# Reading an antibody interface through its substitutions

The target is ferrous iron transport protein A from the Terrabacteria group: MNTTLDRLSPGETATVTALDVEGPQRRRLMDLGILPGTRIRADRSSPLGDPTAYLVRGSLLVLRRNHAGRIHVDRHQG

The starting binder is an antibody Fv, its heavy (HC) and light (LC) chains each numbered sequentially: VH: EVQLVESGGGLVQPGGSLRLSCAASGFTIDSYIMVWVRQAPGKGLEWVAFIEHVFGDTYYADTMKGRFTISRDNSKNTLYLQMNSLRAEDTAVYYCTRIDSRKGISDVWGQGTLVTVSS VL: DIQMTQSPSSLSASVGDRVTITCSASSSINYVYWYQQKPGKSPKPWIYRTSNLESGVPSRFSGSGSGTDFTLTISSLQPEDFATYYCQHGVIVSGTFGQGTKVEIK

Every structure and binding outcome here is computed, and none is measured.

## 1. HC Ser101 to Asn

Does changing HC Ser101 to Asn reduce affinity for the target?

No, predicted affinity seems steady. This CDR-H3 residue forms a backbone-to-backbone hydrogen bond with target Leu60, and Asn keeps it. The bond needs no side-chain atoms, which probably explains the tolerance. The starting design remains the parent, the best design so far and the basis of the next candidate.

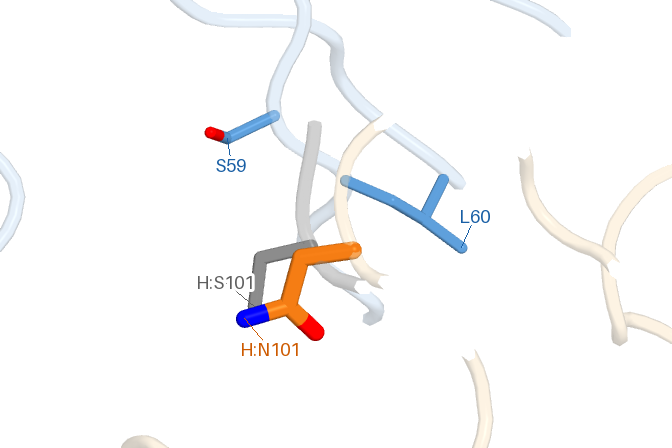
HC Ser101 to Asn beside target Ser59 and Leu60, with the old side chain gray, the new one orange and target residues blue. These views use one predicted model apiece and draw its polar contacts as dashes; the discussion ignores those that don't recur across predictions.

## 2. HC Asp30 to Ser, LC Tyr31 to Trp, LC Val91 to Thr

Does a candidate with these substitutions bind better or worse than the parent?

Neither; predicted binding is about the same, and the parent stays. In CDR-H1, HC Ser30 gives up a salt bridge and backbone hydrogen bond to target Arg28. In CDR-L1, LC Trp31 loses the hydrogen bond to target Arg41. Gains in CDR-L3 may compensate: LC Thr91 meets target Arg44, and LC Val93 meets target Val62.

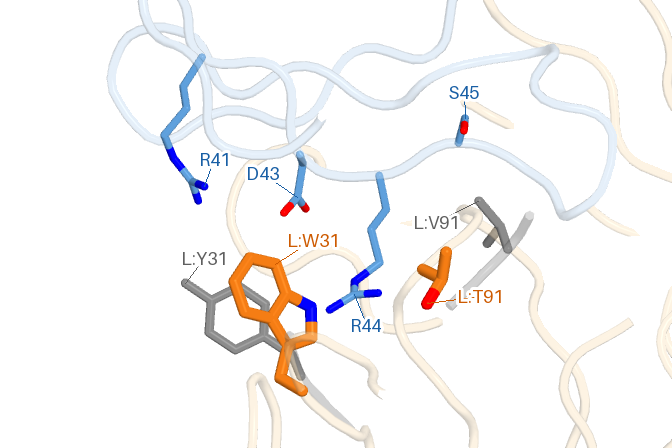
LC Val91 to Thr and Tyr31 to Trp near target Arg41, Asp43, Arg44 and Ser45, with the old binder overlaid on the new pose.

## 3. HC Phe55 to Gly, HC Lys103 to Arg, LC Ile92 to Val

How do these substitutions affect complex formation?

It is predicted to be strongly disfavoured, so they are dropped. In the parent, HC Phe55 of CDR-H2 nestles among target Val21, Gln25, Leu63 and His67, LC Ile92 touches target Ser46 and Ala53, and HC Lys103 has no consistent partner. The candidate cannot be placed reliably. Losing the aromatic ring is a plausible cause, though this combination does not isolate it.

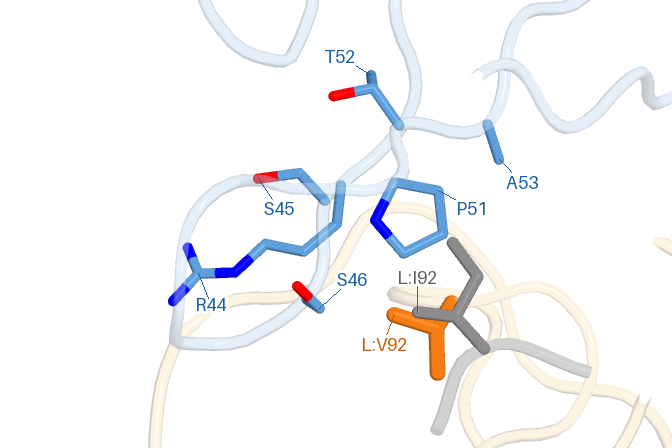
LC Ile92 to Val near target Arg44, Ser46, Pro51 and Ala53.

## 4. HC Asp30 to Tyr, HC Glu52 to Phe, HC Phe55 to Leu

Do these substitutions reduce affinity?

Yes, predicted affinity falls sharply, the binding geometry becomes uncertain, and the parent is kept. HC Tyr30 cannot form the salt bridge with target Arg28, HC Phe52 adds bulk where Glu only grazes target Val62, and HC Leu55 stays hydrophobic but lacks the ring's broad face. Any of these could contribute.

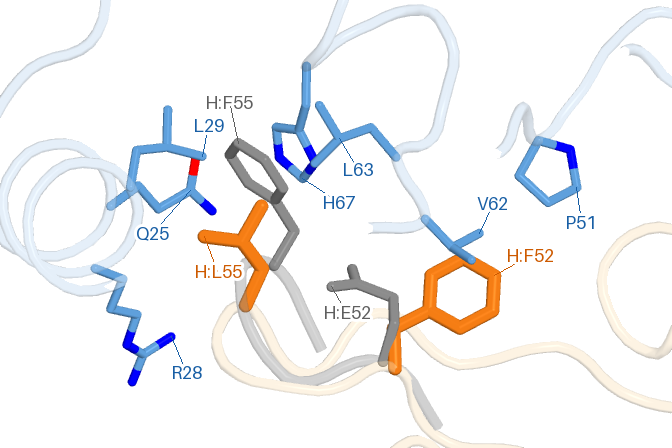
HC Phe55 to Leu and Glu52 to Phe near target Gln25, Leu29, Val62, Leu63 and His67.

## 5. HC Phe55 to Ser

Is the HC Phe55 to Ser candidate a better or worse binder than the parent?

Much worse, by prediction, and it is set aside. No dependable complex emerges, and here a single substitution is responsible. Small, polar Ser probably cannot replace the ring against target Val21, Gln25, Leu63 and His67, which suggests that burying HC Phe55 anchors the interface.

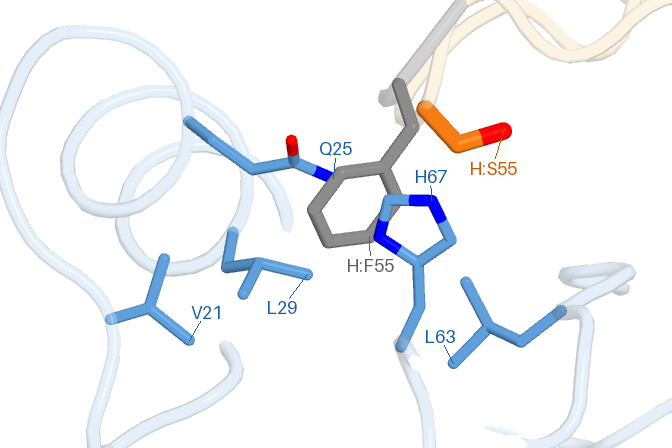
HC Phe55 to Ser among target Val21, Gln25, Leu29, Leu63 and His67.

## 6. HC Phe50 to His

What does HC Phe50 to His do to complex formation?

Complex formation is predicted to be disfavoured, so Phe stays. This CDR-H2 residue rests against target Val62 in the parent. The candidate's contacts are too uncertain to read, but the smaller, more polar His ring is probably a poorer partner for valine's hydrocarbon side chain.

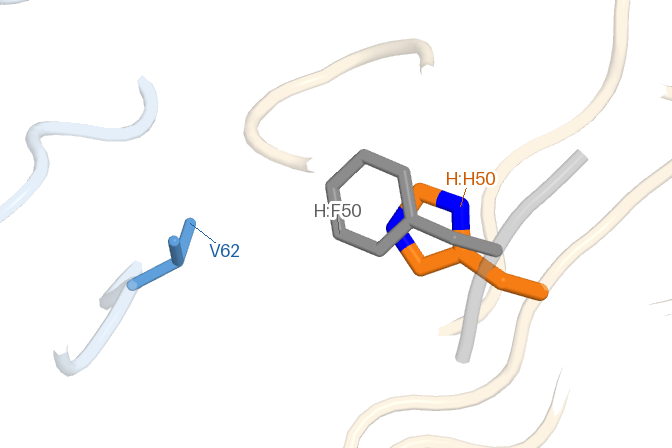
HC Phe50 to His beside target Val62.

## 7. HC Asp57 to Pro

Does HC Asp57 to Pro lower affinity?

Yes, computed affinity drops steeply, and the parent stands. In CDR-H2, HC Asp57 lies against target Arg64 and hydrogen-bonds to target His67. With Pro, the model finds no convincing arrangement. Pro removes the carboxylate and restricts the backbone, so both lost polar contact and a distorted loop are plausible causes.

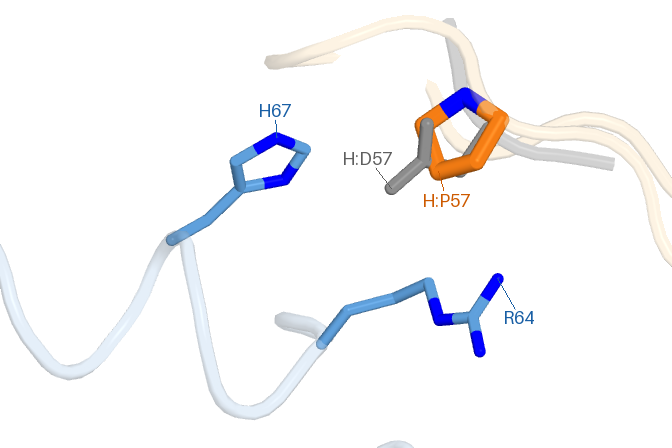
HC Asp57 to Pro beside target Arg64 and His67.

## 8. HC Ile33 to Phe, HC Val54 to His, LC Asn30 to Arg

Would this candidate bind better or worse than the parent?

Far worse, according to the prediction, and it is discarded. In the parent, HC Ile33 touches target Val62, HC Val54 sits against target Arg28 and Leu29, and LC Asn30 hydrogen-bonds to target Asp43. Each replacement is larger, so crowding is possible, but without a trustworthy structure the cause stays unresolved.

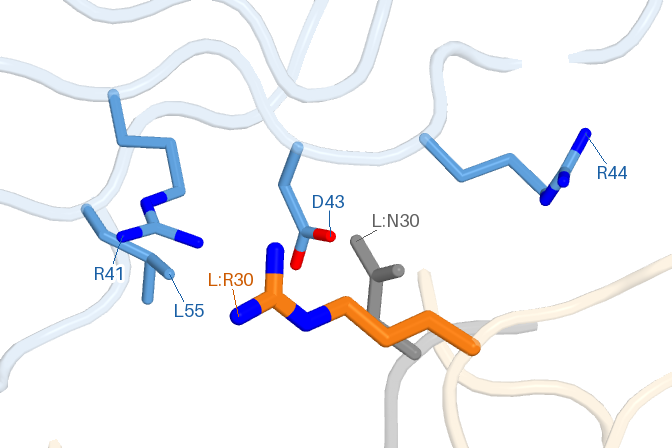
LC Asn30 to Arg near target Arg41, Asp43, Arg44 and Leu55.

## 9. HC Phe55 to Gly, HC Ser101 to Leu, LC Ile92 to Pro

What outcome do you predict for complex formation?

It is predicted to be disfavoured, and the parent is retained. The HC Phe55 ring is gone again, while the other substitutions alter residues that contact target Leu60, Ser46 and Ala53. The binder's placement is uncertain, so contacts cannot explain why the loss is milder than in earlier candidates lacking that ring.

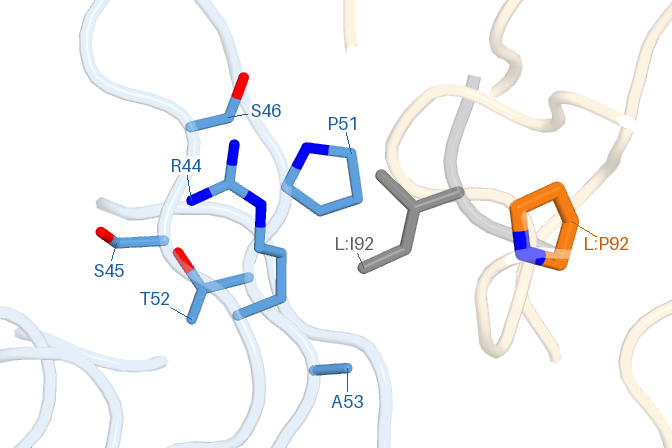
LC Ile92 to Pro near target Arg44, Ser46, Pro51 and Ala53.

## 10. HC Tyr59 to Val

Does HC Tyr59 to Val reduce affinity?

No, predicted affinity increases, and this candidate becomes the parent. Tyr at this CDR-H2 position touches target Pro51 and Arg64. Val keeps only the Pro51 contact, while the backbone of neighbouring HC Thr58 gains a hydrogen bond to target Arg64. The smaller side chain may give the arginine room to reach that backbone.

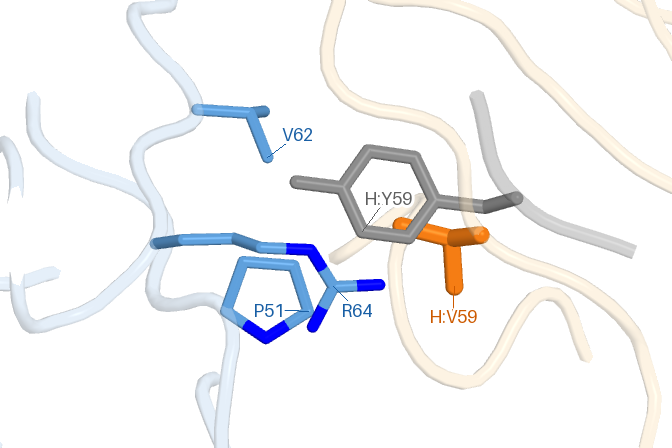
HC Tyr59 to Val near target Pro51, Val62 and Arg64.

## 11. HC Ile33 to Arg, HC Ile99 to Val, LC Ile92 to Arg

Does this combination bind better or worse than the parent?

Much worse; modelled binding drops heavily, and the parent stays. HC Arg33 only brushes target Leu60, Leu61 and Val62, HC Val99 loses a faint contact with target Leu60, and LC Arg92 approaches the likewise positive target Arg44. The binder shifts, losing the hydrogen bonds from HC Ser101 and LC Asn30. Repulsion and charge beside a hydrophobic strand probably both contribute.

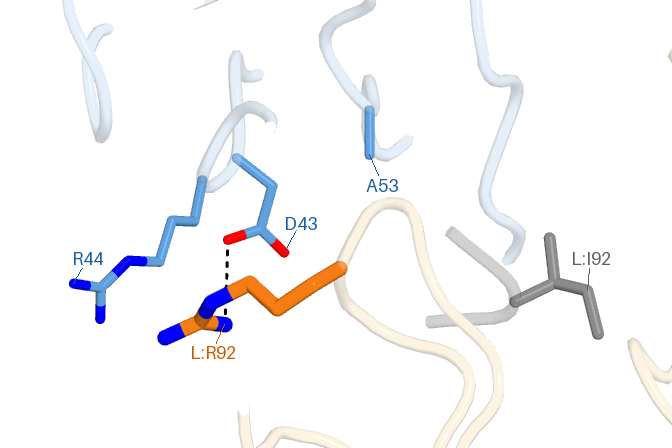
LC Ile92 to Arg near target Asp43, Arg44 and Ala53, with the old binder overlaid on the new pose.

## 12. HC Ile33 to Met

How does HC Ile33 to Met affect complex formation?

Complex formation is predicted to be favoured, and Met is carried forward. Like Ile, it contacts target Val62 from CDR-H1; elsewhere, LC Val93 gains contact with target Ser46. A flexible, unbranched hydrophobic chain may fit the strand more easily, although the local contacts show no clear reason for the gain.

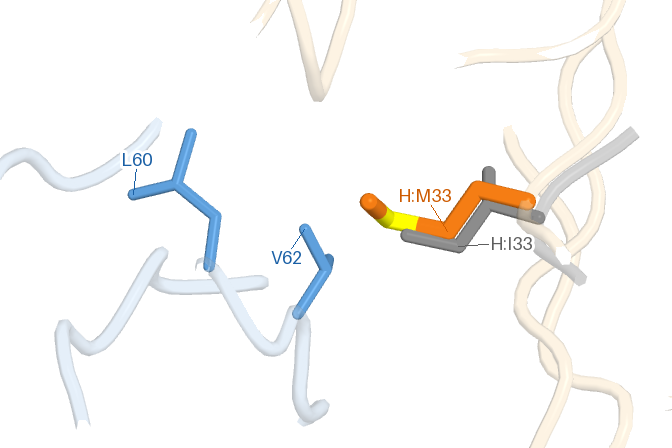
HC Ile33 to Met beside target Leu60 and Val62.

## 13. LC Ile92 to Ser

Does LC Ile92 to Ser weaken affinity?

Yes, predicted affinity decreases, so Ile is kept. In the current parent, this CDR-L3 residue presses against target Ala53, Leu60 and Val62. Ser merely skims the surface, suggesting that this patch rewards nonpolar bulk.

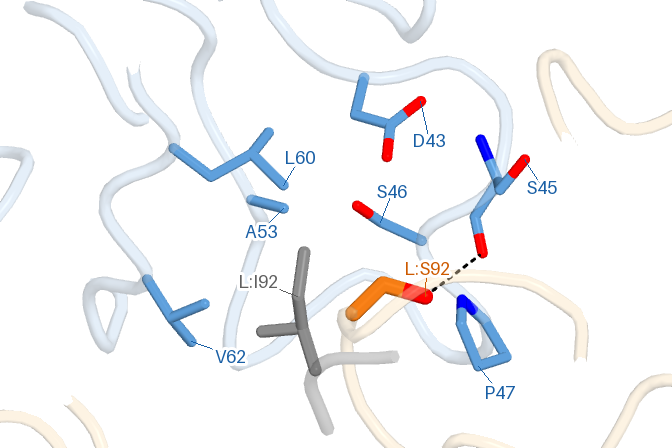
LC Ile92 to Ser near target Ser45, Ser46, Ala53, Leu60 and Val62.

## 14. HC Asp57 to Trp

Suppose you could order the HC Asp57 to Trp candidate. Would it bind better or worse than the parent?

Far worse, by prediction, and it is not kept. Trp reaches target Pro51, Val62 and Leu63 as well as Arg64 and His67, but loses the hydrogen bond to His67. The HC Asp30 salt bridge and the packing of HC Phe50 and Val59 also disappear. The bulky ring seems to make its contacts at the expense of others.

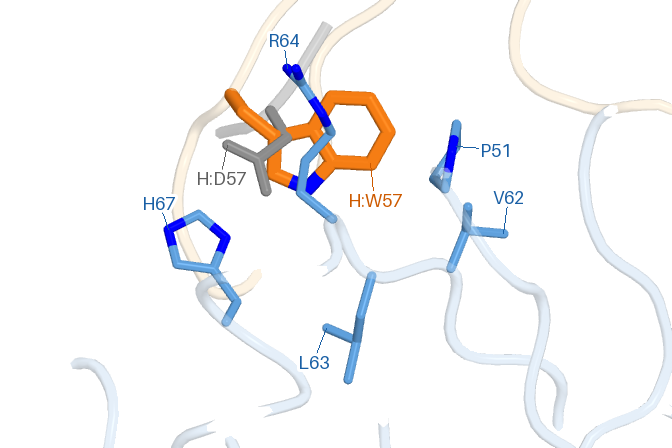
HC Asp57 to Trp among target Pro51, Val62, Leu63, Arg64 and His67.

## 15. HC Asp30 to Gln, HC Asp57 to Glu, LC Ser28 to Asp

What do these substitutions do to complex formation?

It is predicted to be strongly disfavoured, leaving the parent in place. HC Gln30 touches target Arg28 but loses the salt bridge and backbone hydrogen bond. HC Glu57 keeps the bond to target His67 and adds a salt bridge with target Arg64, while LC Asp28 hardly reaches target Arg44. The lost Arg28 pairing may matter, but candidate 2 tolerates that loss, so the contacts do not fully explain this drop.

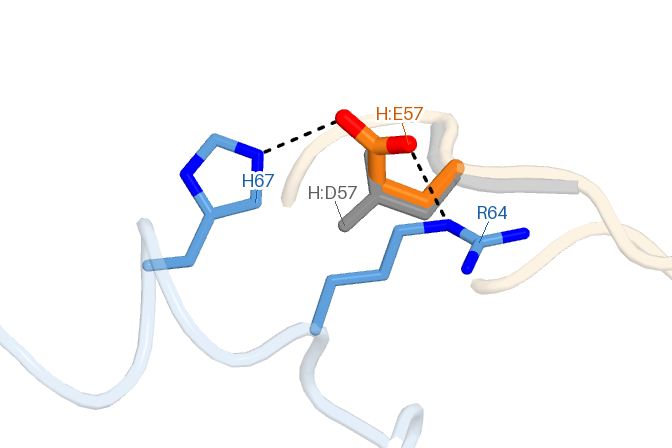
HC Asp57 to Glu beside target Arg64 and His67.

## 16. LC His89 to Tyr

Does LC His89 to Tyr reduce affinity?

No, computed affinity seems steady, and the parent is unchanged. His at this CDR-L3 position makes no lasting target contact, whereas Tyr reaches target Pro47. HC Asp57 gains a hydrogen bond to the backbone of target Arg64, but LC Asn30 loses its bond to target Asp43. These changes may cancel.

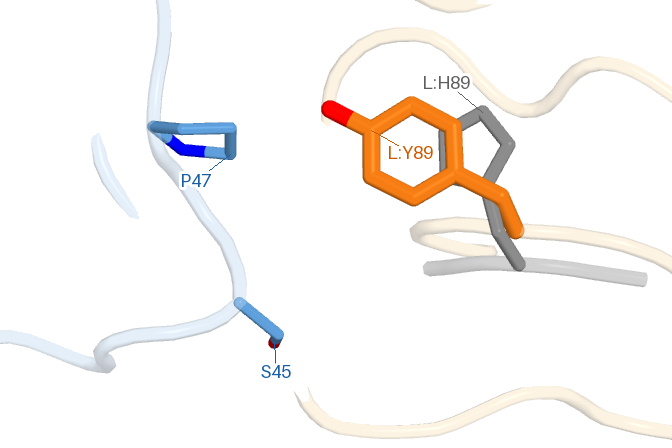
LC His89 to Tyr near target Ser45 and Pro47.

## 17. HC His53 to Glu, HC Gly104 to Asp, LC Ile92 to Trp

Is this candidate a better or worse binder than the parent?

Better; predicted binding improves, and all three substitutions enter the parent. LC Trp92 keeps contact with target Ala53 and Val62 and spreads over Arg44, Ser45, Ser46 and Pro51. It leaves target Leu60, which HC Asp104 and Met33 now cover. HC Glu53 loses a backbone hydrogen bond to target Arg28 but puts negative charge nearby. Broader coverage plausibly helps, though no single substitution can take the credit.

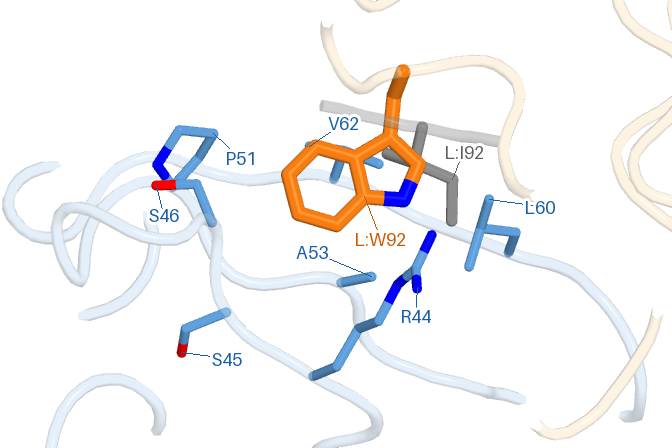
LC Ile92 to Trp near target Arg44, Ser45, Ser46, Pro51, Ala53, Leu60 and Val62.

## 18. HC Val54 to Gln

How does HC Val54 to Gln affect complex formation?

Complex formation is predicted to be strongly disfavoured, so Val stays. In the parent, this CDR-H2 residue fits against the target helix at Gln25, Arg28 and Leu29. The candidate yields no reliable structure. Gln, like His in candidate 8, is larger and more polar, suggesting that the site suits a compact hydrophobic residue.

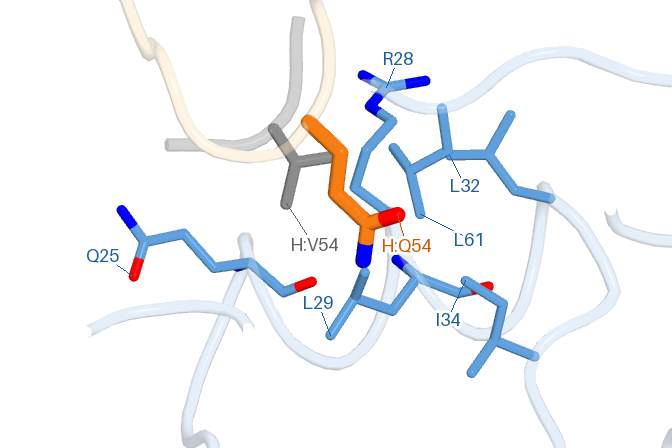
HC Val54 to Gln near target Gln25, Arg28, Leu29 and Leu32, with the candidate overlaid on the parent's pose.

## What the predictions favour

Candidate 17 is the best overall, with a confidently modelled interface and far better predicted binding than the start. It carries HC Ile33 to Met, His53 to Glu, Tyr59 to Val and Gly104 to Asp, plus LC Ile92 to Trp.

Its sequence is: VH: EVQLVESGGGLVQPGGSLRLSCAASGFTIDSYMMVWVRQAPGKGLEWVAFIEEVFGDTVYADTMKGRFTISRDNSKNTLYLQMNSLRAEDTAVYYCTRIDSRKDISDVWGQGTLVTVSS VL: DIQMTQSPSSLSASVGDRVTITCSASSSINYVYWYQQKPGKSPKPWIYRTSNLESGVPSRFSGSGSGTDFTLTISSLQPEDFATYYCQHGVWVSGTFGQGTKVEIK

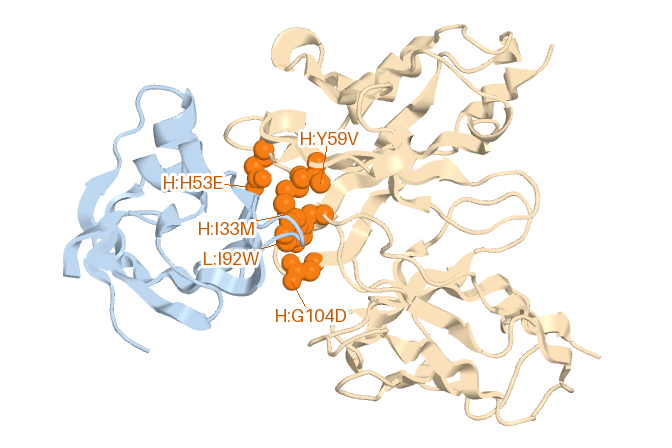
The whole final complex, with the target pale blue, the binder pale orange and side chains that differ from the start as orange spheres.

The predictions favour an interface built around CDR-H2: aromatic HC Phe55 against target Val21, Leu29 and Leu63, compact HC Val54 on the helix, and short, acidic HC Asp57 beside target Arg64 and His67. HC Phe50 suits target Val62, and Val serves better than Tyr at HC position 59, next to target Pro51.

Around that core, they favour flexible, hydrophobic HC Met33 and a large nonpolar residue at LC position 92 to cover target Ala53, Leu60 and Val62. HC position 101 bonds through its backbone and accepts Ser or Asn. HC Asp30 pairs with target Arg28, although its contribution is never isolated.

They argue against shrinking HC Phe55, putting Pro or Trp at HC position 57, and making the hydrophobic contacts polar. Positive charge near target Arg44 or the Leu60 to Val62 strand is probably also best avoided.